# Fitting a minibinder to a deazaflavin-dependent oxidoreductase

A methionine projected from a loop at this site, beside a helix bearing aromatic side chains. The target was a nitroreductase family deazaflavin-dependent oxidoreductase from Naasia lichenicola, and the binder was a 67-residue miniprotein. All structures and binding outcomes here were computed, and none was measured.

Target sequence: MDATDDGQPDQLQFNAQVIEQFRAGGEVQGLHRERLVLLTTTGRRSGEQITAPMMFHLDGGVPVVIASNMGALAHPGWFLNLEADPEVTVELPDKAYRSRAVVLDGAEYDRVWADVTRDSPFFLEHQAQTPRRIPLVSLPAL

Starting binder: MLKLSSGKEIRVIKGDDKEYFFINGNILSYINLKTKKIERYKLTKKEFEEAIEFLVKKFGKKKIFIQ

This is the structural model for those sequences.
Amino acid sequence: MDATDDGQPDQLQFNAQVIEQFRAGGEVQGLHRERLVLLTTTGRRSGEQITAPMMFHLDGGVPVVIASNMGALAHPGWFLNLEADPEVTVELPDKAYRSRAVVLDGAEYDRVWADVTRDSPFFLEHQAQTPRRIPLVSLPAL
Amino acid sequence: MLKLSSGKEIRVIKGDDKEYFFINGNILSYINLKTKKIERYKLTKKEFEEAIEFLVKKFGKKKIFIQ
């Protein structure tokens, strides 16, 4: 039987640890720091700034993040947040900037999805686990 | 198979380089692309530290992602 309502404190502590290590500029234990981005969105209900660490893909030098949520049925919260307010802060390993996030669609989606799944084929399995189309979000600098 | 000090078991089979691991908060997810098996484990902080140390040693950082 799966846990339904608990475990949120542990989840917050782990993200906070990753964020702290990333911002300190050193190793992030267990992860490739160079493959990480910190994305800060505005909570769609709270209005608070919420930072989440995630992997990213580069499309022509522009970071793209993948809202796979490990194949879950629901979109991740950060995606819902940026749908409501697309102005976000992006922290890469060597720079930080403001972005107006762009949710990819049409031919641009298809092209980037093909590139992403070629590099990271596990996203095909994430897509197979859910009826929602996994969003791709480009993070160009303002 | 990794057995954590808590007694929790993580069913991981090293095989044809088709194993991938994902971290989302306190959830560790495992995908094997050959078998199409997906496993998800809700872990405590200590369990995560043990699991990540093992996974880095066994599979390398290139197989571990945060999503």
């Amino acid at each position: 039987m799966d846990a339904t309502d608990d475990g949120q404190p542990d989840q917050l502590q782990f993200n906070a640890q990753v964020i702290e290590q990333f911002r300190a500029g050193g190793e992030v234990q267990g992860l490739h720091r160079e493959r990480l981005v910190l994305l800060t969105t505005t909570g769609r209900r709270s209005g608070e700034q919420i930072t989440a660490p995630m992997m990213f893909h580069l499309d022509g030098g522009v970071p793209v993040v993948i809202a796979s949520n490990m194949g879950a049925l629901a979109h991740p919260g950060w995606f819902l947040n940026l749908e409501a307010d697309p102005e976000v802060t992006v922290e890469l390993p060597d720079k930080a900037y403001r972005s107006r996030a762009v949710v990819l669609d049409g031919a641009e989606y298809d092209r980037v999805w093909a590139d992403v799944t070629r590099d990271s084929p596990f996203f095909l399995e994430h897509q197979a686990q859910t009826p929602r189309r996994i969003p791709l979000v480009s993070l160009p600098a303002l | 198979m990794l057995k954590l000090s808590s007694g929790k078991e993580i069913r991981v089979i090293k095989g044809d380089d088709k194993e991938y691991f994902f971290i989302n908060g306190n959830i560790l997810s495992y995908i094997n692309l050959k078998t199409k098996k997906i496993e998800r484990y809700k872990l405590t902080k200590k369990e995560f530290e043990e699991a990540i140390e093992f996974l880095v040693k066994k599979f390398g950082k290139k197989k571990i992602f945060i999503q």

Each variant was built on the baseline, the best design up to that point, and compared with it. Edited residues belong to the binder, and the residues they touch belong to the target.

## The sheet facing Met70 and Phe122

The first variant changed Phe22 to Gln and Leu33 to Arg. Phe22, on a strand, lay against Met70, Phe122 and His126, while Leu33, in a loop, touched Pro121 and Phe122. The variant was expected to be a much weaker binder. Gln22 lost Met70, and Arg33 found no lasting partner. Polar side chains probably covered this largely nonpolar patch poorly, though the two effects could not be separated.

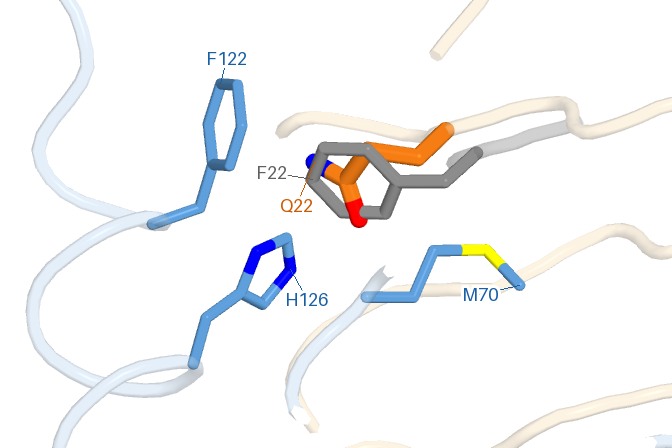
Phe22 to Gln beside Met70, Phe122 and His126, with the old side chain gray, the new one orange and target residues blue. Dashes in these pictures mark polar contacts in a single prediction; the text follows the consensus of the predictions, so the two can differ.

Leu33 to Tyr altered only the contact with Pro121 and Phe122. A weaker binder was expected. Tyrosine made no consistent contact, suggesting that leucine's shape mattered as well as its nonpolar character.

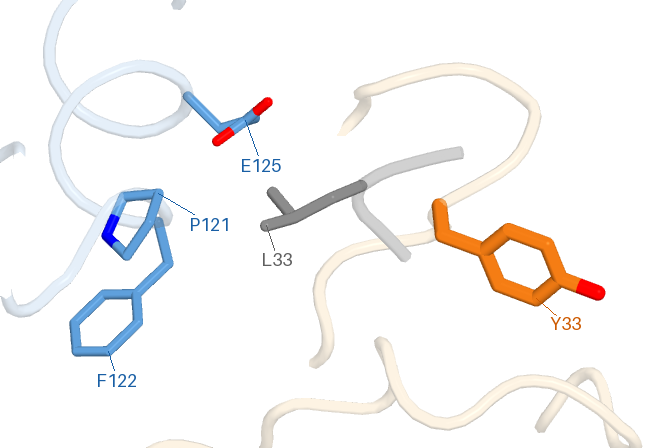
Leu33 to Tyr, with the target's Pro121, Phe122 and Glu125.

Three strand edits came together: Phe22 to Leu, Ser29 to Thr and Ile38 to Phe. Ser29 had shared Met70 with Phe22, and Ile38 had touched Gln129. This combination was expected to bind much more weakly. Thr29 kept Met70, but Leu22 no longer reached His126 and Phe38 only grazed Glu125 and Gln129. The smaller leucine may have left the patch underfilled.

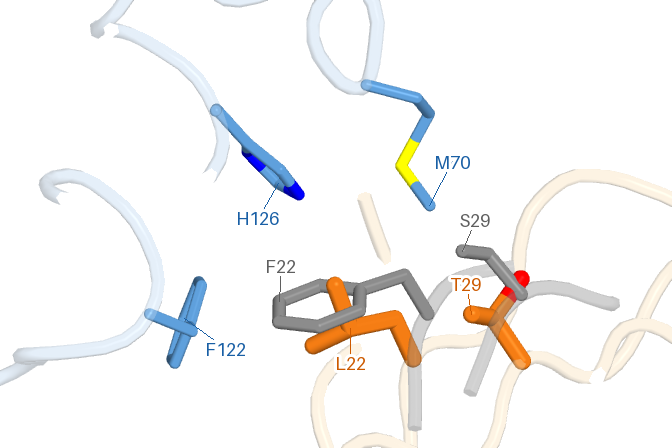
Phe22 to Leu and Ser29 to Thr, near the target's Met70, Phe122 and His126.

The next variant combined Leu4 to Phe, away from the interface, with Phe22 to His and Leu33 to Thr, both facing Phe122. It was expected to be a much weaker binder. His22 retained phenylalanine's partners, while Phe4 and Thr33 had no persistent ones. Histidine's polarity or the loss of leucine's contacts could have been responsible.

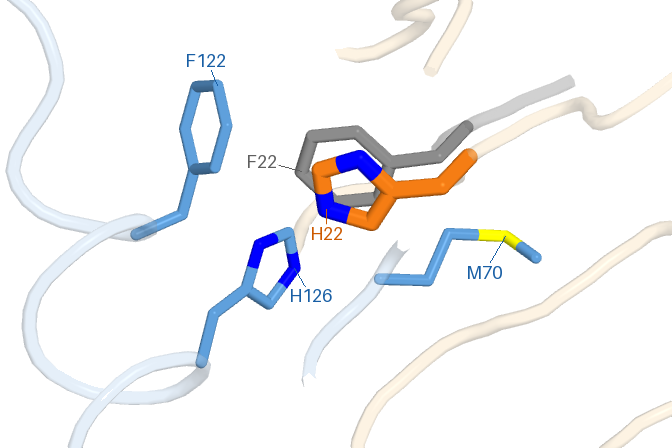
Phe22 to His among the target's Met70, Phe122 and His126.

## The helix and the flanking strands

Phe48 to Asp replaced a helix residue that only brushed Phe14. The expected result was a much weaker binder, and no reliable bound arrangement emerged. So faint a contact hardly explained this; perhaps a charge there disturbed the binder's own hydrophobic core.

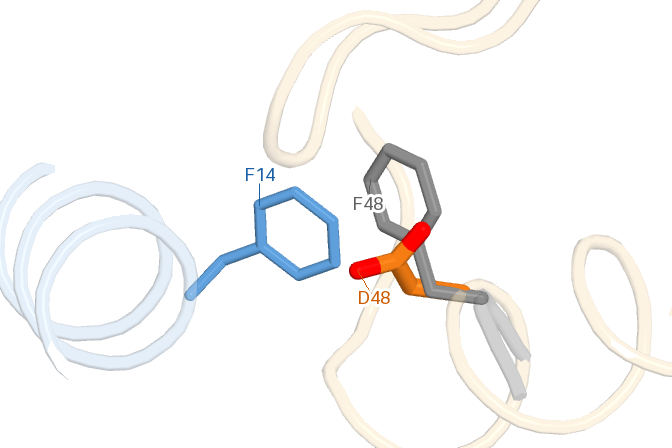
Phe48 to Asp near the target's Phe14, with the variant laid onto the earlier design's pose.

Phe22 to Tyr was tried with Ile38 to Val and Lys61 to Leu. The old residues had touched the Met70 patch, Gln129, and the loop residues Gly30 and His32, respectively. This variant, too, was expected to be much weaker. Its placement was uncertain, leaving no contacts to distinguish the added hydroxyl from the other edits.

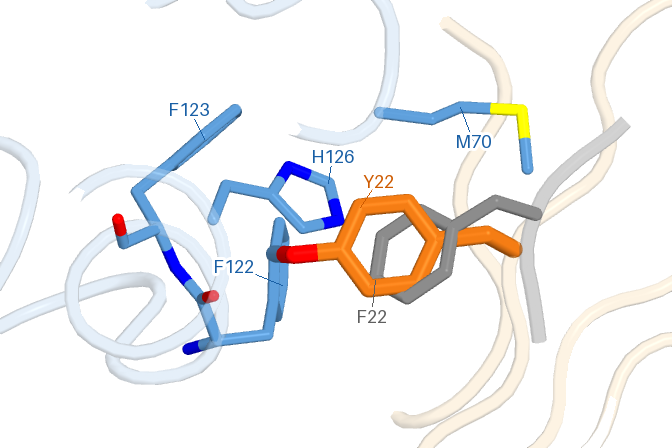
Phe22 to Tyr, with the target's Met70, Phe122, Phe123 and His126.

Another variant changed Leu33 to Val, Ile64 to Thr and Ile66 to Glu. Leu33 had met Pro121 and Phe122, and Ile64 had skimmed Gly30 and Leu31. Ile66, on the last strand, sat in a pocket of Val18, Leu31, Leu36, Pro53 and Met54, its backbone hydrogen-bonded to Met55. Much weaker binding was expected, and the complex could not be modelled confidently. Burying a carboxylate in that oily pocket was a plausible cause, though not an isolated one.

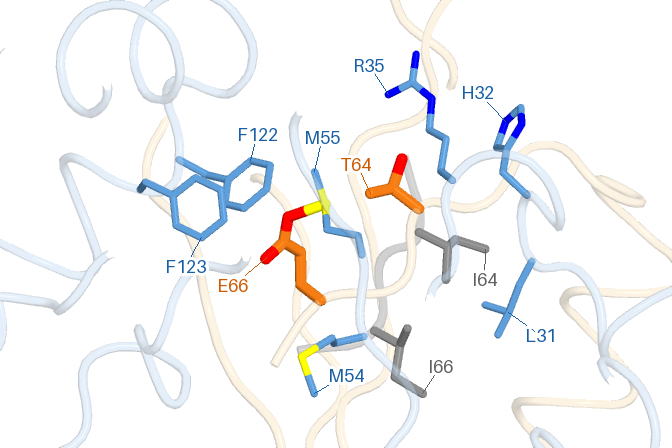
Ile66 to Glu and Ile64 to Thr, near target residues including Leu31, Met54 and Met55.

The helix received Phe48 to Leu, Glu49 to Leu and Val56 to Ala. Phe48 had grazed Phe14, Glu49 had lacked a regular partner, and Val56 had touched Gly30. This variant was expected to be a stronger binder, and all three edits entered the baseline. Both leucines rested against Phe14, Leu49 also reached Gln17, and Ala56 kept Gly30. The binder's Ile52 joined them on Phe14, so better nonpolar coverage of that ring probably helped.

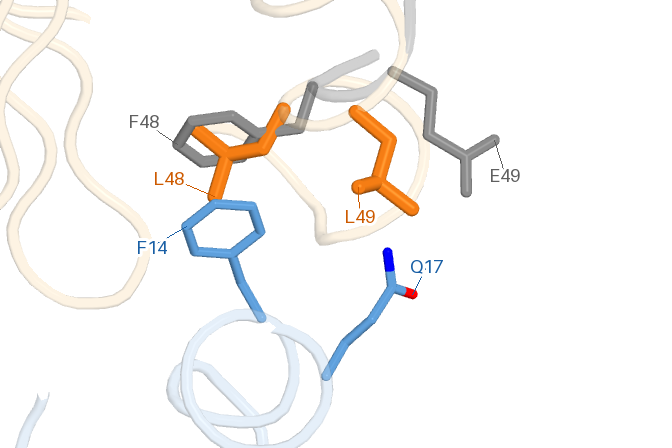
Glu49 to Leu and Phe48 to Leu, facing the target's Phe14 and Gln17.

Ser5 to Lys, outside the interface, accompanied Phe22 to Leu at the Met70 patch and Leu48 to Phe beside Phe14. The variant was expected to be a weaker binder. Lys5 stayed clear of the target and Phe48 kept Phe14, but Leu22 again missed His126. As in the earlier Leu22 variant, the binder's Ile27 also lost Met70, hinting that the ring helped seat the sheet.

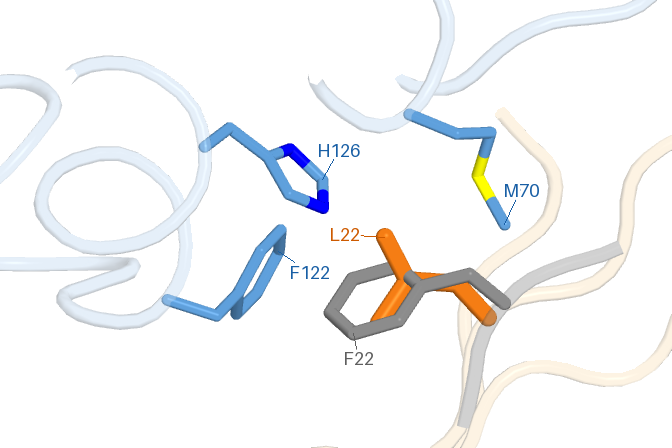
Phe22 to Leu beside the target's Met70, Phe122 and His126.

Ser29 to Asp changed a small strand residue lying against Met70. Binding was expected to weaken. Aspartate kept that contact, but a charge beside methionine may have been costly to shield from water.

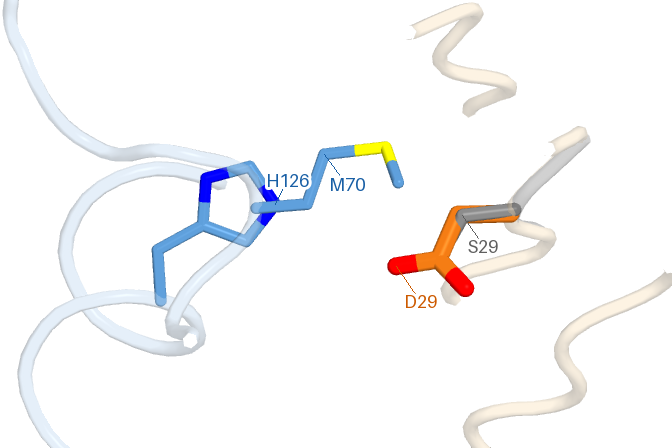
Ser29 to Asp, with the target's Met70 and His126.

## The pocket beside Met54

Leu49 to Val, facing Phe14 and Gln17, was paired with Ile66 to Phe in the pocket. A stronger binder was expected, and both edits were carried forward. Val49 only skimmed the target, whereas Phe66 kept isoleucine's contacts and extended to Phe14 and Val28. Deeper reach into the pocket was the likelier explanation, although neither edit was tested alone.

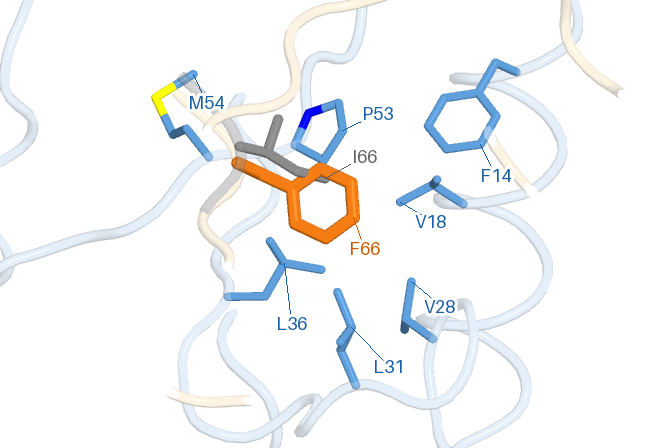
Ile66 to Phe among the target's Phe14, Val18, Val28, Leu31, Leu36, Pro53 and Met54.

Tyr20 to Glu and Ile27 to Arg, at strand positions touching Phe122 and Met70 respectively, were combined with Phe66 to Ile in the pocket. This variant was expected to be a much weaker binder. Glu20 and Arg27 kept those partners but set charges against nonpolar surfaces. Ile66 lost Phe14, Val18, Val28 and Leu31, so both regions may have contributed.

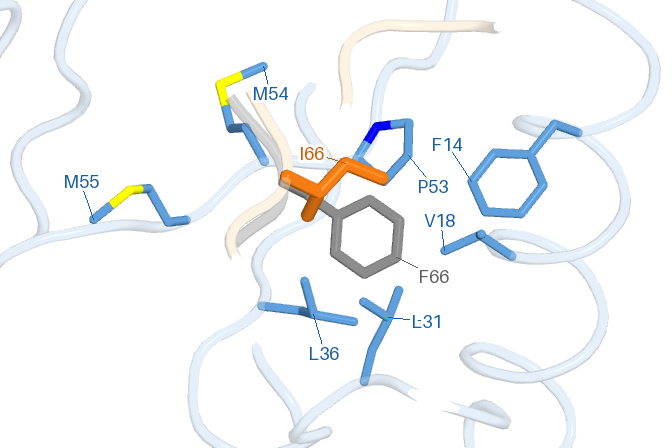
Phe66 to Ile, near target residues including Phe14, Val18, Leu36 and Met54.

Phe66 to Ile was also tried with Phe22 to Gln at the Met70 patch and Val49 to Glu at the edge of Phe14 and Gln17. Much weaker binding was again expected. Gln22 hydrogen-bonded to His126 and Glu49 to Gln17, but Gln22 lost Met70 and Ile66 touched only Pro53 and Met54 in the pocket. The new hydrogen bonds apparently did not repay the lost nonpolar contact.

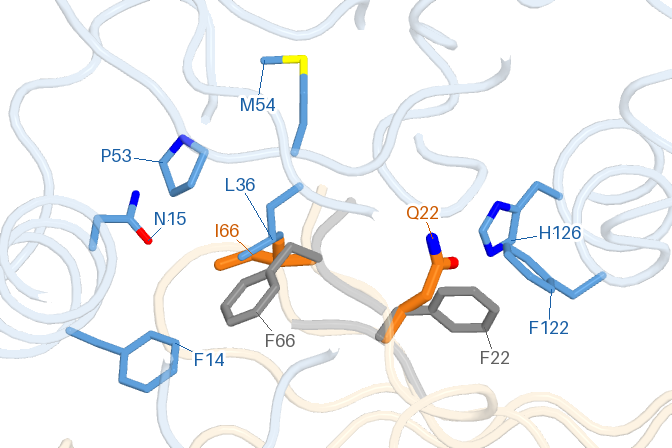
Phe66 to Ile and Phe22 to Gln, with target residues including Phe14, Pro53, Met54, Phe122 and His126.

## The rim near the Met70 loop

One variant changed Ile38 to Arg, Arg40 to Leu and Lys62 to Ala. Ile38 had lain against Glu125 and Gln129, Arg40 had hydrogen-bonded to the Met70 backbone, and Lys62 had begun with a backbone hydrogen bond to Arg35. It was expected to be a much weaker binder. No dependable model of the complex emerged, so the cause remained unclear.

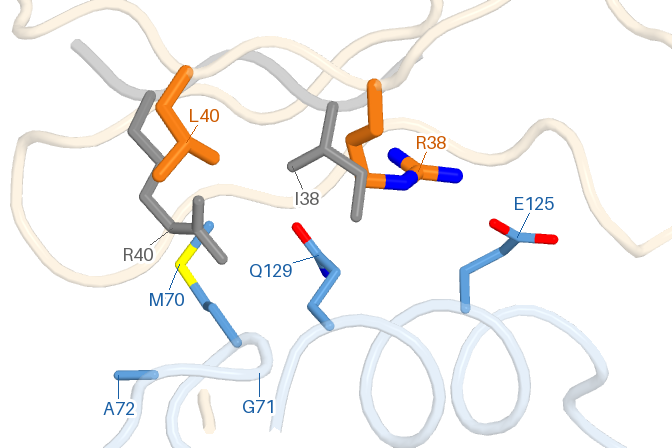
Ile38 to Arg and Arg40 to Leu, near the target's Met70, Gly71, Ala72, Glu125 and Gln129.

Arg40 to His altered only the strand residue bonded to the Met70 backbone. The variant was expected to bind about as well as the baseline, which kept arginine. Histidine merely brushed Met70, suggesting that the hydrogen bond contributed little.

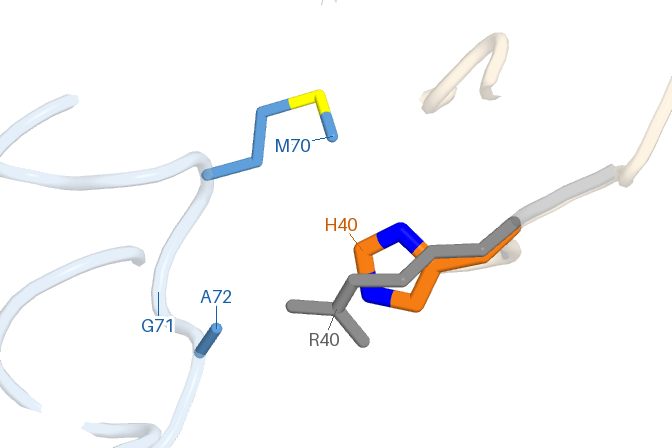
Arg40 to His beside the target's Met70, Gly71 and Ala72.

## The last strand and its neighbors

Phe66 to Met replaced the ring that spanned the pocket from Met54 to Phe14 and Val28. This variant was expected to be a stronger binder and became the baseline. Methionine gave up Val28 but kept the other contacts, including the backbone bond to Met55. Elsewhere, the binder's Asn24 exchanged its hydrogen bond to Asn69 for one to Asn15, while the backbones of its Gly25 and Asn26 bonded to Asn15 and Gln11, respectively. A long, flexible side chain may have filled the pocket while letting this turn settle against the target's helix.

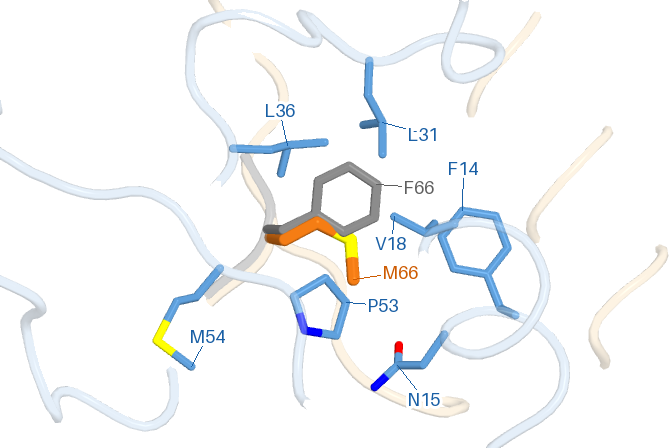
Phe66 to Met, with target residues including Phe14, Asn15, Val18, Leu31 and Met54.

Phe22 to Tyr was combined with Ile23 to Leu and Phe65 to Lys. Phe22 had covered the Met70 patch, Ile23 had touched Phe14, and Phe65 had bridged Met55 and Phe122. A much weaker binder was expected, with no trustworthy placement on the target. Lysine probably suited that nonpolar surface poorly, though either companion edit could have contributed.

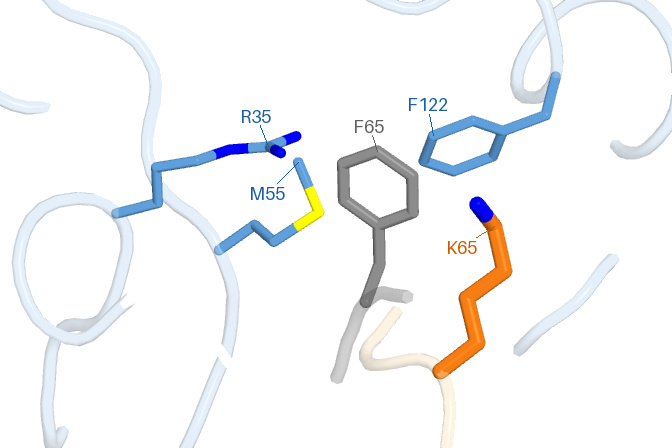
Phe65 to Lys near the target's Arg35, Met55 and Phe122.

## What the target favors

The best design was the Met66 variant, which also differed from the start at Leu48, Val49 and Ala56. It was expected to be a much stronger binder than the starting design, and its interface was modelled with confidence.

Final binder: MLKLSSGKEIRVIKGDDKEYFFINGNILSYINLKTKKIERYKLTKKELVEAIEFLAKKFGKKKIFMQ

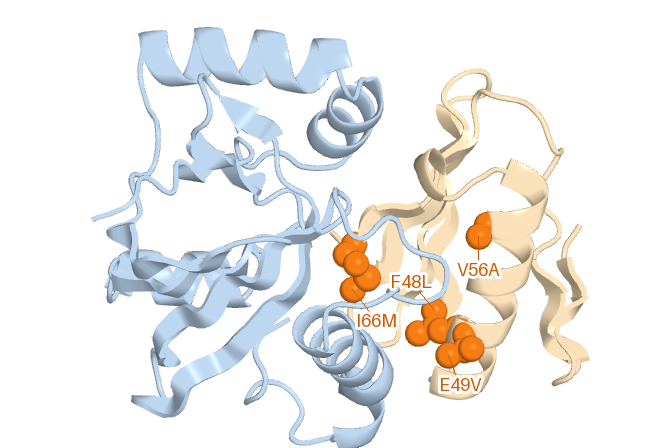
The final complex, with the target pale blue, the binder pale orange and side chains that differ from the start as orange spheres.

The predictions favored a long nonpolar side chain at binder position 66, best of all methionine, filling the pocket while its backbone paired with the target's Met55. They also favored aliphatic helix residues at 48, 49 and 52 around the target's Phe14.

On the other side of the site, they favored keeping the binder's Phe22 against Met70, Phe122 and His126, Leu33 against Pro121 and Phe122, and Phe65 against Met55 and Phe122. Every variant replacing one of these was expected to be weaker, although only Leu33 was edited alone. Position 40 tolerated either arginine or histidine.

The main thing to avoid was charge beside nonpolar surfaces. Aspartate at 29 or 48 was enough to weaken predicted binding, and variants with new charges at 20, 27, 33, 65 or 66 also fared poorly in combination with other edits.